# Mutating a minibinder against N-glycosidase YbiA

The target was N-glycosidase YbiA: MRQGNYSLEALQMAVRAGEHFDYLFFWGHRPSSSGAITASCFSQWWPSPFEVDGITYASAEHWMMAEKARLFGDESTLLRILSAKSPAEAKAFGRQVSGFNQQVWEENCFESVCKGNVHKFSQHPELGEFLISTRTLVLVEASPVDRVWGIGLAQDDERAGDPLRWNGSNLLGFALMVVRDRIANINKTEE

Starting minibinder: MLEMEEEDKEILLRMLRKFRDNKDKMSTEEAQKALEEIKEFAKKLKEKYGLRYMALIDSDDYTPFMIAADFYSAFGIEEFEEVAEEIKQ

This is the structural model for those sequences.
Amino acid sequence: MRQGNYSLEALQMAVRAGEHFDYLFFWGHRPSSSGAITASCFSQWWPSPFEVDGITYASAEHWMMAEKARLFGDESTLLRILSAKSPAEAKAFGRQVSGFNQQVWEENCFESVCKGNVHKFSQHPELGEFLISTRTLVLVEASPVDRVWGIGLAQDDERAGDPLRWNGSNLLGFALMVVRDRIANINKTEE
Amino acid sequence: MLEMEEEDKEILLRMLRKFRDNKDKMSTEEAQKALEEIKEFAKKLKEKYGLRYMALIDSDDYTPFMIAADFYSAFGIEEFEEVAEEIKQ
Repeated sequence: MRQGNYSLEALQMAVRAGEHFDYLFFWGHRPSSSGAITASCFSQWWPSPFEVDGITYASAEHWMMAEKARLFGDESTLLRILSAKSPAEAKAFGRQVSGFNQQVWEENCFESVCKGNVHKFSQHPELGEFLISTRTLVLVEASPVDRVWGIGLAQDDERAGDPLRWNGSNLLGFALMVVRDRIANINKTEE
Repeated sequence: MLEMEEEDKEILLRMLRKFRDNKDKMSTEEAQKALEEIKEFAKKLKEKYGLRYMALIDSDDYTPFMIAADFYSAFGIEEFEEVAEEIKQ
């Protein structure tokens, strides 16, 4: 199911074939004024500590940057990332990873984001329940400025509802859909 | 540690804070215009201060939050960390 089904190309092919989809747009990690969980929790920067193999990651961003440092063997930068006081600091340290190769990172970063988010949403039941509640909606990062992780369009842009007109790859949206499926499968195998 | 001239800091922070304050209200075209203005100034500062570890300015994910994070990394100025977090919110 995951393989090839959650990509811009796959979605565009399905739309061209006449399939209809419903969309949930999100951008940023701003809490709702009511305090209710909203799609803002999909942000890599949402405060969501989780533990993997005895190591605590303060957010999905800390995880992603730690995985980057591991991939390129930069242990000193890894230690700084793990101690970062905020997602912004973790990101800044991640840009300093020595031995960085963009093609290798691009080949690995999507699955790394998926793995970190499985831990995040599994270890925070209220967040996991919200993600599952989105059912079969196509999750869309409506960032007018991010063309890799988002669609390069504002949410109220007339093009945002038509994947054939998107300006970005929506990698975060698709990663979250992969995570939604993985969490659902984990729940099934525990029965 | 590199020291950033106060005028450069204030101009860049003003641009980033304006983006933060309006990001939910801007059209795609307005947001991309704001991004290009911020990128152009960031490029000038990169050249002025010899910043080798900045992100590729032309990359499709070089967003205002990434620019703030880069300048936080380069100068250690807490206001850039704060605005990066606020933009990402």

All structures and binding outcomes described here were computed, and none was measured.

## Y53F

Tyr53, in a binder loop, only grazed the target's Arg95. Y53F was predicted to be helpful, and this candidate became the working design. Phe53 still only grazed Arg95, while the binder's Glu85 gained a contact with target Ala88. The local contacts did not explain the benefit of removing the hydroxyl.

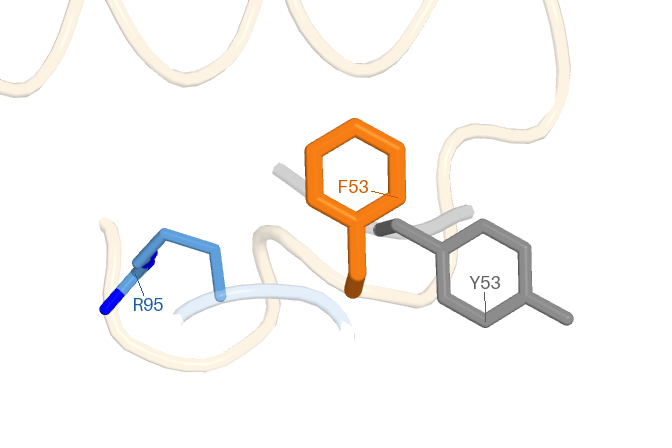
Y53F beside target Arg95, with the old side chain gray, the new one orange and the target blue. Only one of the repeated predictions is pictured each time, with dashes for its possible hydrogen bonds; the text counts only contacts that most of the models share.

## D61A

The binder's loop residue Asp61 rested against target Val148. With D61A, predicted affinity was far lower, and no reliable complex emerged. Aspartate often braces loops through hydrogen bonds, so losing its carboxylate may have unsettled this one.

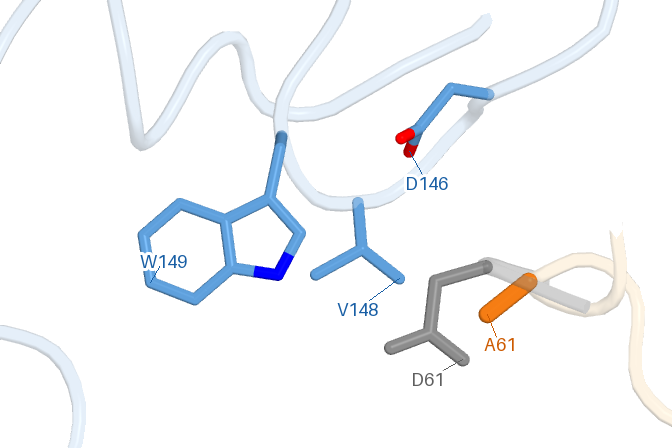
D61A with target Asp146, Val148 and Trp149.

## L35S and D61N

This candidate changed Leu35, which met target Val145 from the binder's second helix, along with Asp61, next to target Val148. It scored far below the working design and could not be placed on the target with confidence. Serine gave up hydrophobic bulk and asparagine gave up a charge, and either loss could have been responsible.

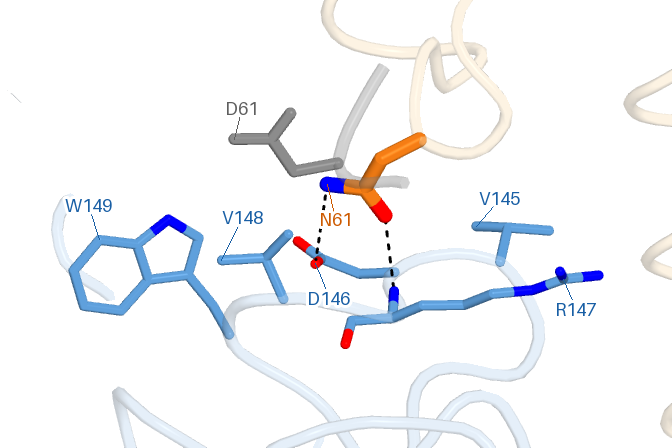
D61N with the target stretch from Val145 to Trp149.

## M66D and S73V

In the binder's third helix, Met66 lay against target Lys91, while Ser73 touched target Ala92 and hydrogen-bonded to Gln96. Together, M66D and S73V were strongly favored by the calculation, and both were kept.

Asp66 formed salt bridges with the target's Lys91 and Arg95, and Val73 nestled against its Glu89, Ala92 and Phe93. An acid plausibly suited the two basic residues, and valine the largely nonpolar patch nearby, but neither mutation was tested alone.

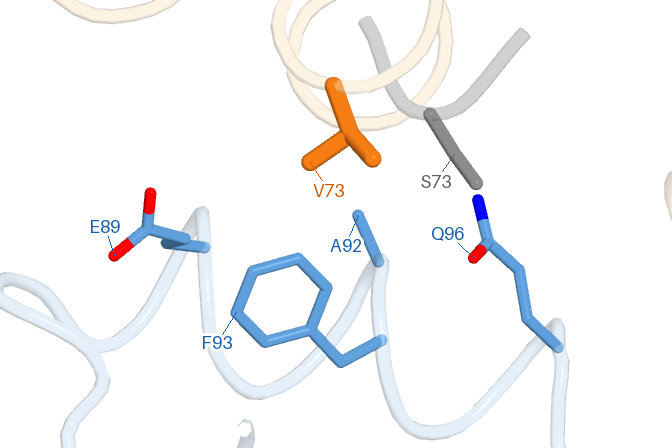
S73V with target Glu89, Ala92, Phe93 and Gln96.

## L35I

L35I rearranged the branching of the binder's Leu35, which touched target Val145. The mutation was predicted to impair binding severely. Ile35 still reached Val145, but the binder's distant Gln89 lost contacts with target His29 and Arg30. Isoleucine branches close to the backbone and may have fitted the helix less well, shifting the binder.

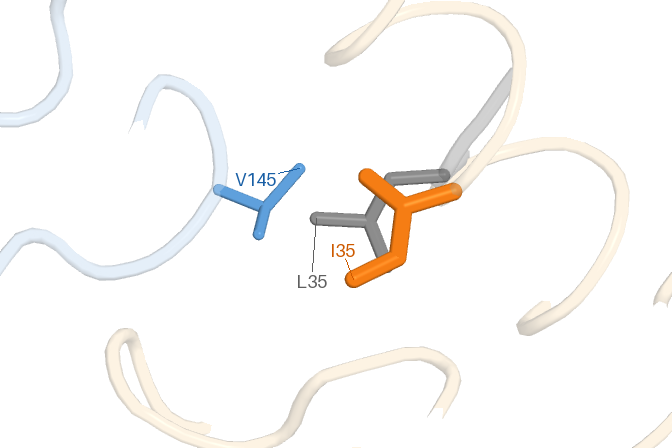
L35I with target Val145.

## E85M

Glu85, in the binder's fourth helix, leaned on target Trp45. The E85M candidate scored far above the working design and replaced it. Met85 touched both Trp45 and Pro87 of the target, and the binder's Tyr62 gained a hydrogen bond to target Arg95. A flexible, nonpolar side chain probably suited the two rings, at least with these neighboring binder residues.

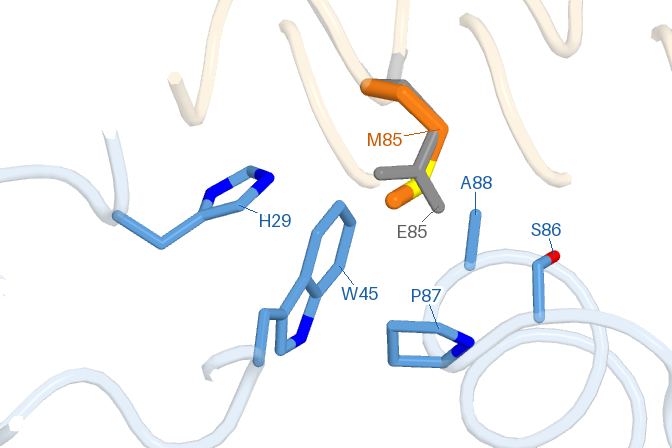
E85M with target His29, Trp45, Ser86, Pro87 and Ala88.

## F65L and E81Q

The binder's Phe65, in the third helix, contacted target Trp45, and its Glu81, in the fourth, hydrogen-bonded to target Ser86. Combining F65L with E81Q was predicted to be harmful. Both new residues kept those partners, but the binder's Phe53 and Tyr62 lost contacts with target Arg95, as did its Phe19 with target Trp27. The cost may have been indirect and could not be assigned to either mutation.

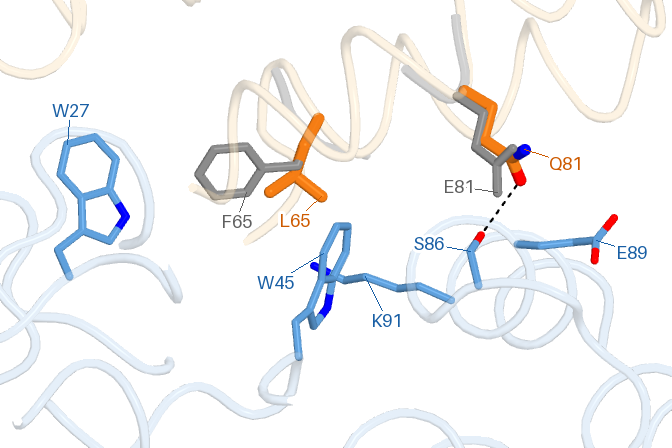
F65L and E81Q with target Trp27, Trp45, Ser86, Glu89 and Lys91.

## R52E

R52E reversed the charge of Arg52, a binder loop residue with no lasting target contact. It was predicted to be harmless but offered no gain and was not kept. Glu52 also stayed clear of the target, which probably explained the indifference to charge.

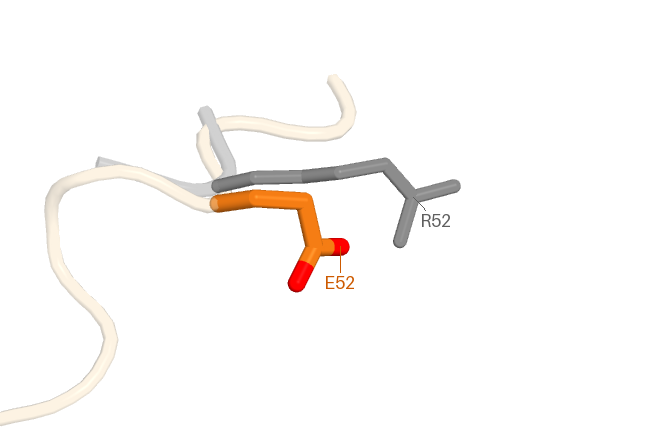
R52E, with no target residue near enough to draw.

## F65E and A69G

Along the binder's third helix, Phe65 sat against target Trp45 and Ala69 against target Ala88. Predicted affinity was higher with F65E and A69G, and both entered the working design. Glu65 retained the Trp45 contact, while Gly69 merely brushed target Ala88 and Ala92. These contacts offered no clear reason for the gain, though they suggested that position 65 did not require an aromatic ring.

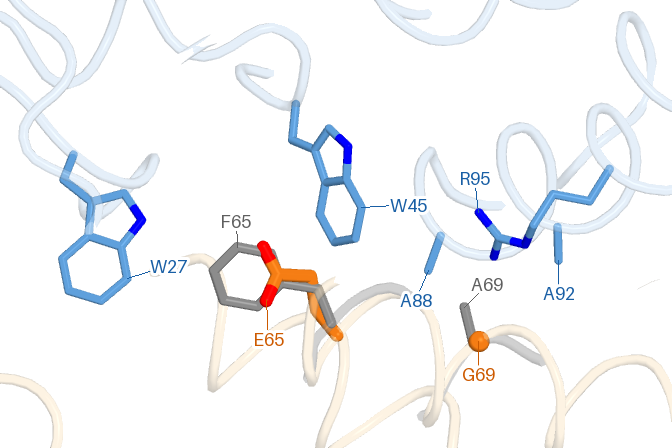
F65E and A69G with target Trp27, Trp45, Ala88, Ala92 and Arg95.

## Q32E

Gln32, in the binder's second helix, hydrogen-bonded to the target backbone at Pro144 and Gly152. Q32E scored about level with the working design, so glutamine stayed. Glu32 exchanged those bonds for a salt bridge with target Arg147, apparently an even trade.

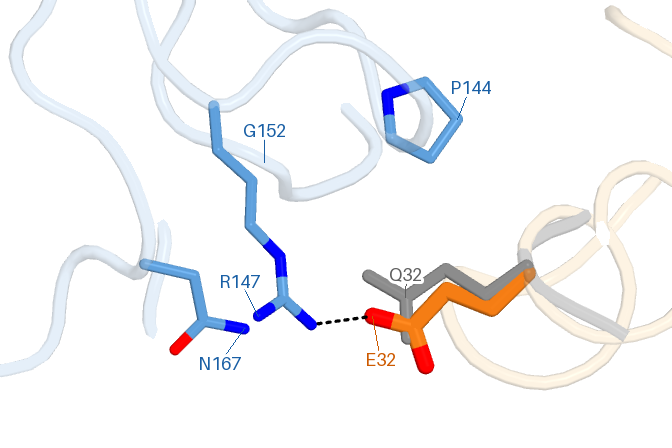
Q32E with target Pro144, Arg147, Gly152 and Asn167.

## T28V and G69E

From the binder's second helix, Thr28 touched target Pro144 and Leu153 and hydrogen-bonded to Asp157 and the Ala154 backbone. The binder's Gly69 skimmed target Ala88 and Ala92. T28V with G69E was heavily disfavored by the calculation.

Val28, lacking a hydroxyl, made neither hydrogen bond. Glu69 gained contacts, including a hydrogen bond to the backbone of target Glu89, but sat near that residue's negative charge. Lost bonds, repulsion or both could have outweighed the added contact.

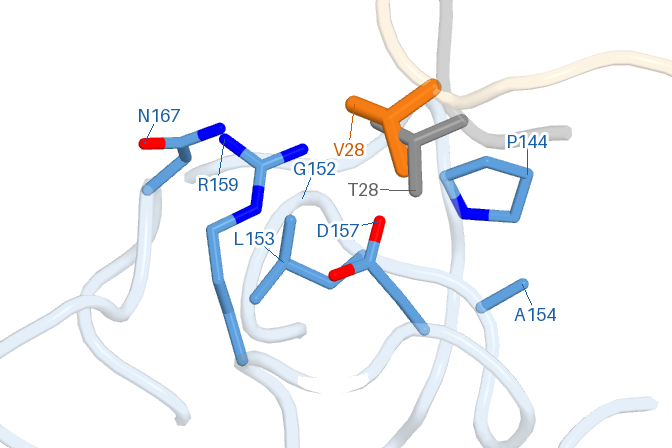
T28V with target Pro144, Leu153, Ala154, Asp157 and their neighbors.

## D61K and D66Q

The binder's Asp61 adjoined target Val148, and its Asp66 paired with target Lys91 and Arg95. D61K and D66Q together were predicted to be very harmful, leaving no trustworthy pose to inspect. Glutamine cannot form salt bridges, and lysine reversed the charge at an already sensitive loop position, so both may have contributed.

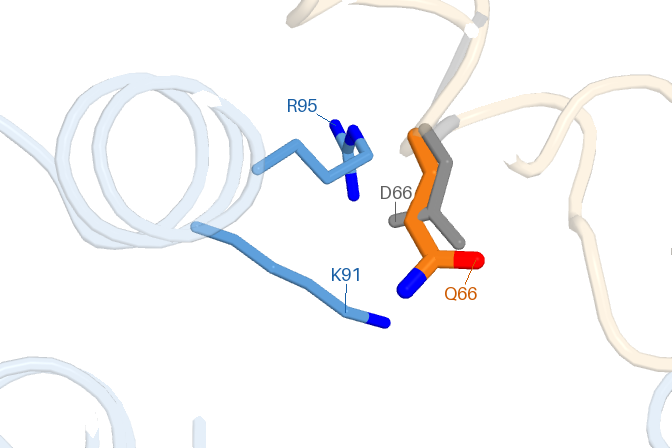
D66Q laid onto the earlier design's pose, with target Lys91 and Arg95.

## M26E and D70F

Met26, in a binder loop, made glancing contact with target Ala154, while Asp70, in the third helix, formed a salt bridge with target Arg95. The candidate carrying M26E and D70F scored far below the working design, and its placement was uncertain. Removing an acid beside Arg95 was a plausible cause, although the new charge at position 26 could not be excluded.

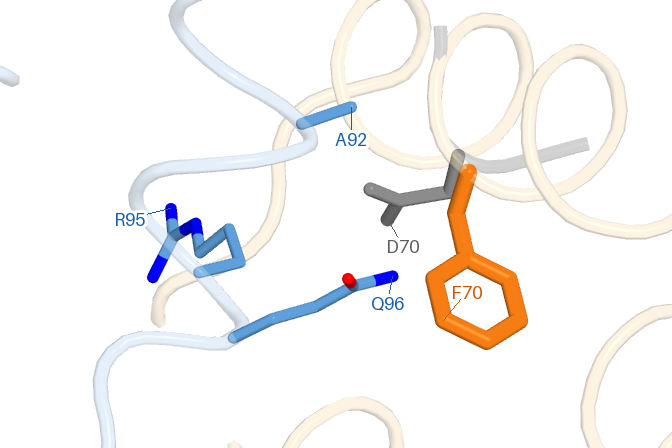
D70F with target Ala92, Arg95 and Gln96.

## R14K and K88M

Arg14, in the binder's first helix, had no stable target partner. Lys88, in its fourth, touched target His29 and Trp45 and formed a salt bridge with Glu141. R14K with K88M left predicted affinity essentially unchanged, and neither was kept. Met88 lost the salt bridge but preserved the Trp45 contact and the backbone hydrogen bonds to His29, suggesting that the charge was dispensable.

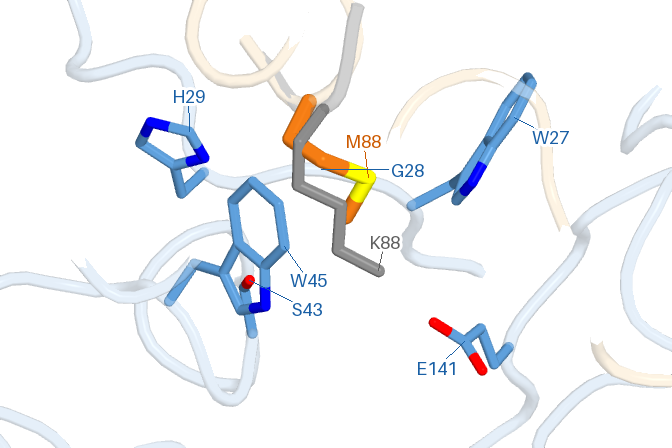
K88M with target Trp27, Gly28, His29, Ser43, Trp45 and Glu141.

## D61I and Q89T

This candidate altered the binder's Asp61, against target Val148, and its terminal Gln89, against target His29 and Arg30. The pair was predicted to impair binding. Thr89 made backbone hydrogen bonds with His29, but Ile61 scarcely reached Val148, and the binder's Asp60 lost its backbone bond to target Arg147. A disturbed loop again seemed likely, though the two effects were not separated.

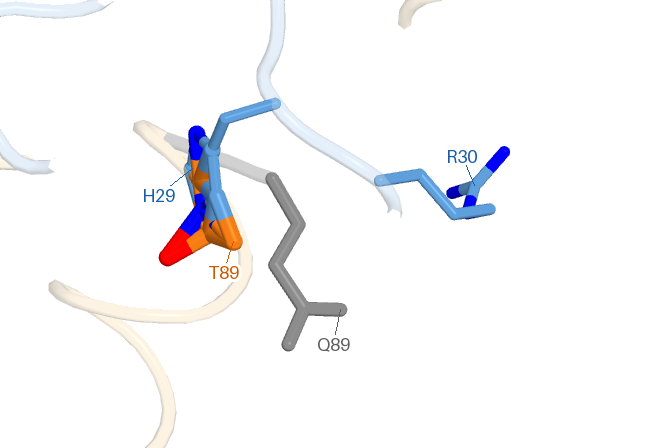
Q89T with target His29 and Arg30.

## E81D and M85E

The binder's Glu81 hydrogen-bonded to target Ser86, and its Met85 lay against target Trp45 and Pro87. E81D with M85E scored about the same as the working design and was not adopted. Asp81 kept the Ser86 bond, while Glu85 traded the ring contacts for a hydrogen bond to target His29. Given the large earlier gain from E85M, that bond or the shorter Asp81 may have compensated.

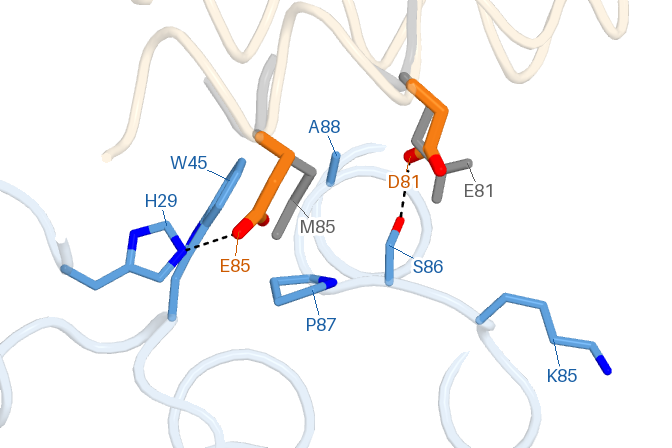
E81D and M85E with target His29, Trp45, Lys85, Ser86, Pro87 and Ala88.

## The resulting design

The best design carried Y53F, F65E, M66D, A69G, S73V and E85M. It scored far above the start, with a confidently predicted interface.

Its sequence: MLEMEEEDKEILLRMLRKFRDNKDKMSTEEAQKALEEIKEFAKKLKEKYGLRFMALIDSDDYTPEDIAGDFYVAFGIEEFEEVAMEIKQ

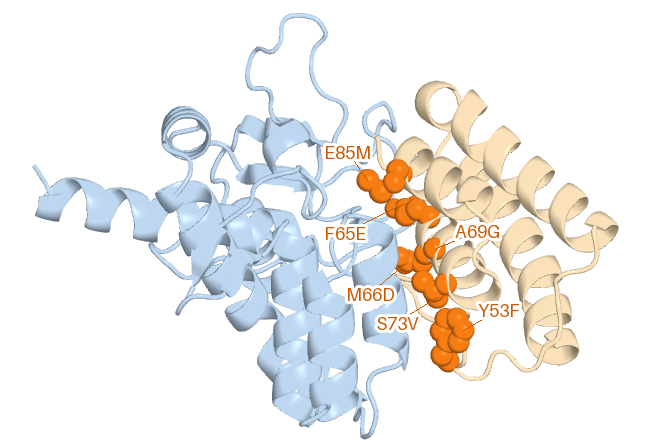
The whole complex, with the target pale blue, the binder pale orange and the mutated side chains as orange spheres.

## What YbiA wants from a binder

Along the target helix bearing Lys91 and Arg95, the predictions favored acids at binder positions 66 and 70, valine at 73 and phenylalanine at 53. Glu65 and Gly69 were favored as a pair. Of these, only position 53 was tested alone. Near target Trp45 and Pro87, methionine was preferred at binder position 85, although glutamate did about as well alongside Asp81.

Against the target loop from Pro144 to Asp157, the predictions favored keeping the binder's hydrophobic Leu35, its small, acidic Asp61 and probably its hydrogen-bonding Thr28. Binder positions 14, 32, 52 and 88 tolerated the substitutions tried.

Every candidate that altered Leu35 or Asp61 was disfavored, even when the change looked conservative. Paired mutations also argued, less directly, against removing the binder's acids facing target Arg95 or placing one at position 69, beside target Glu89.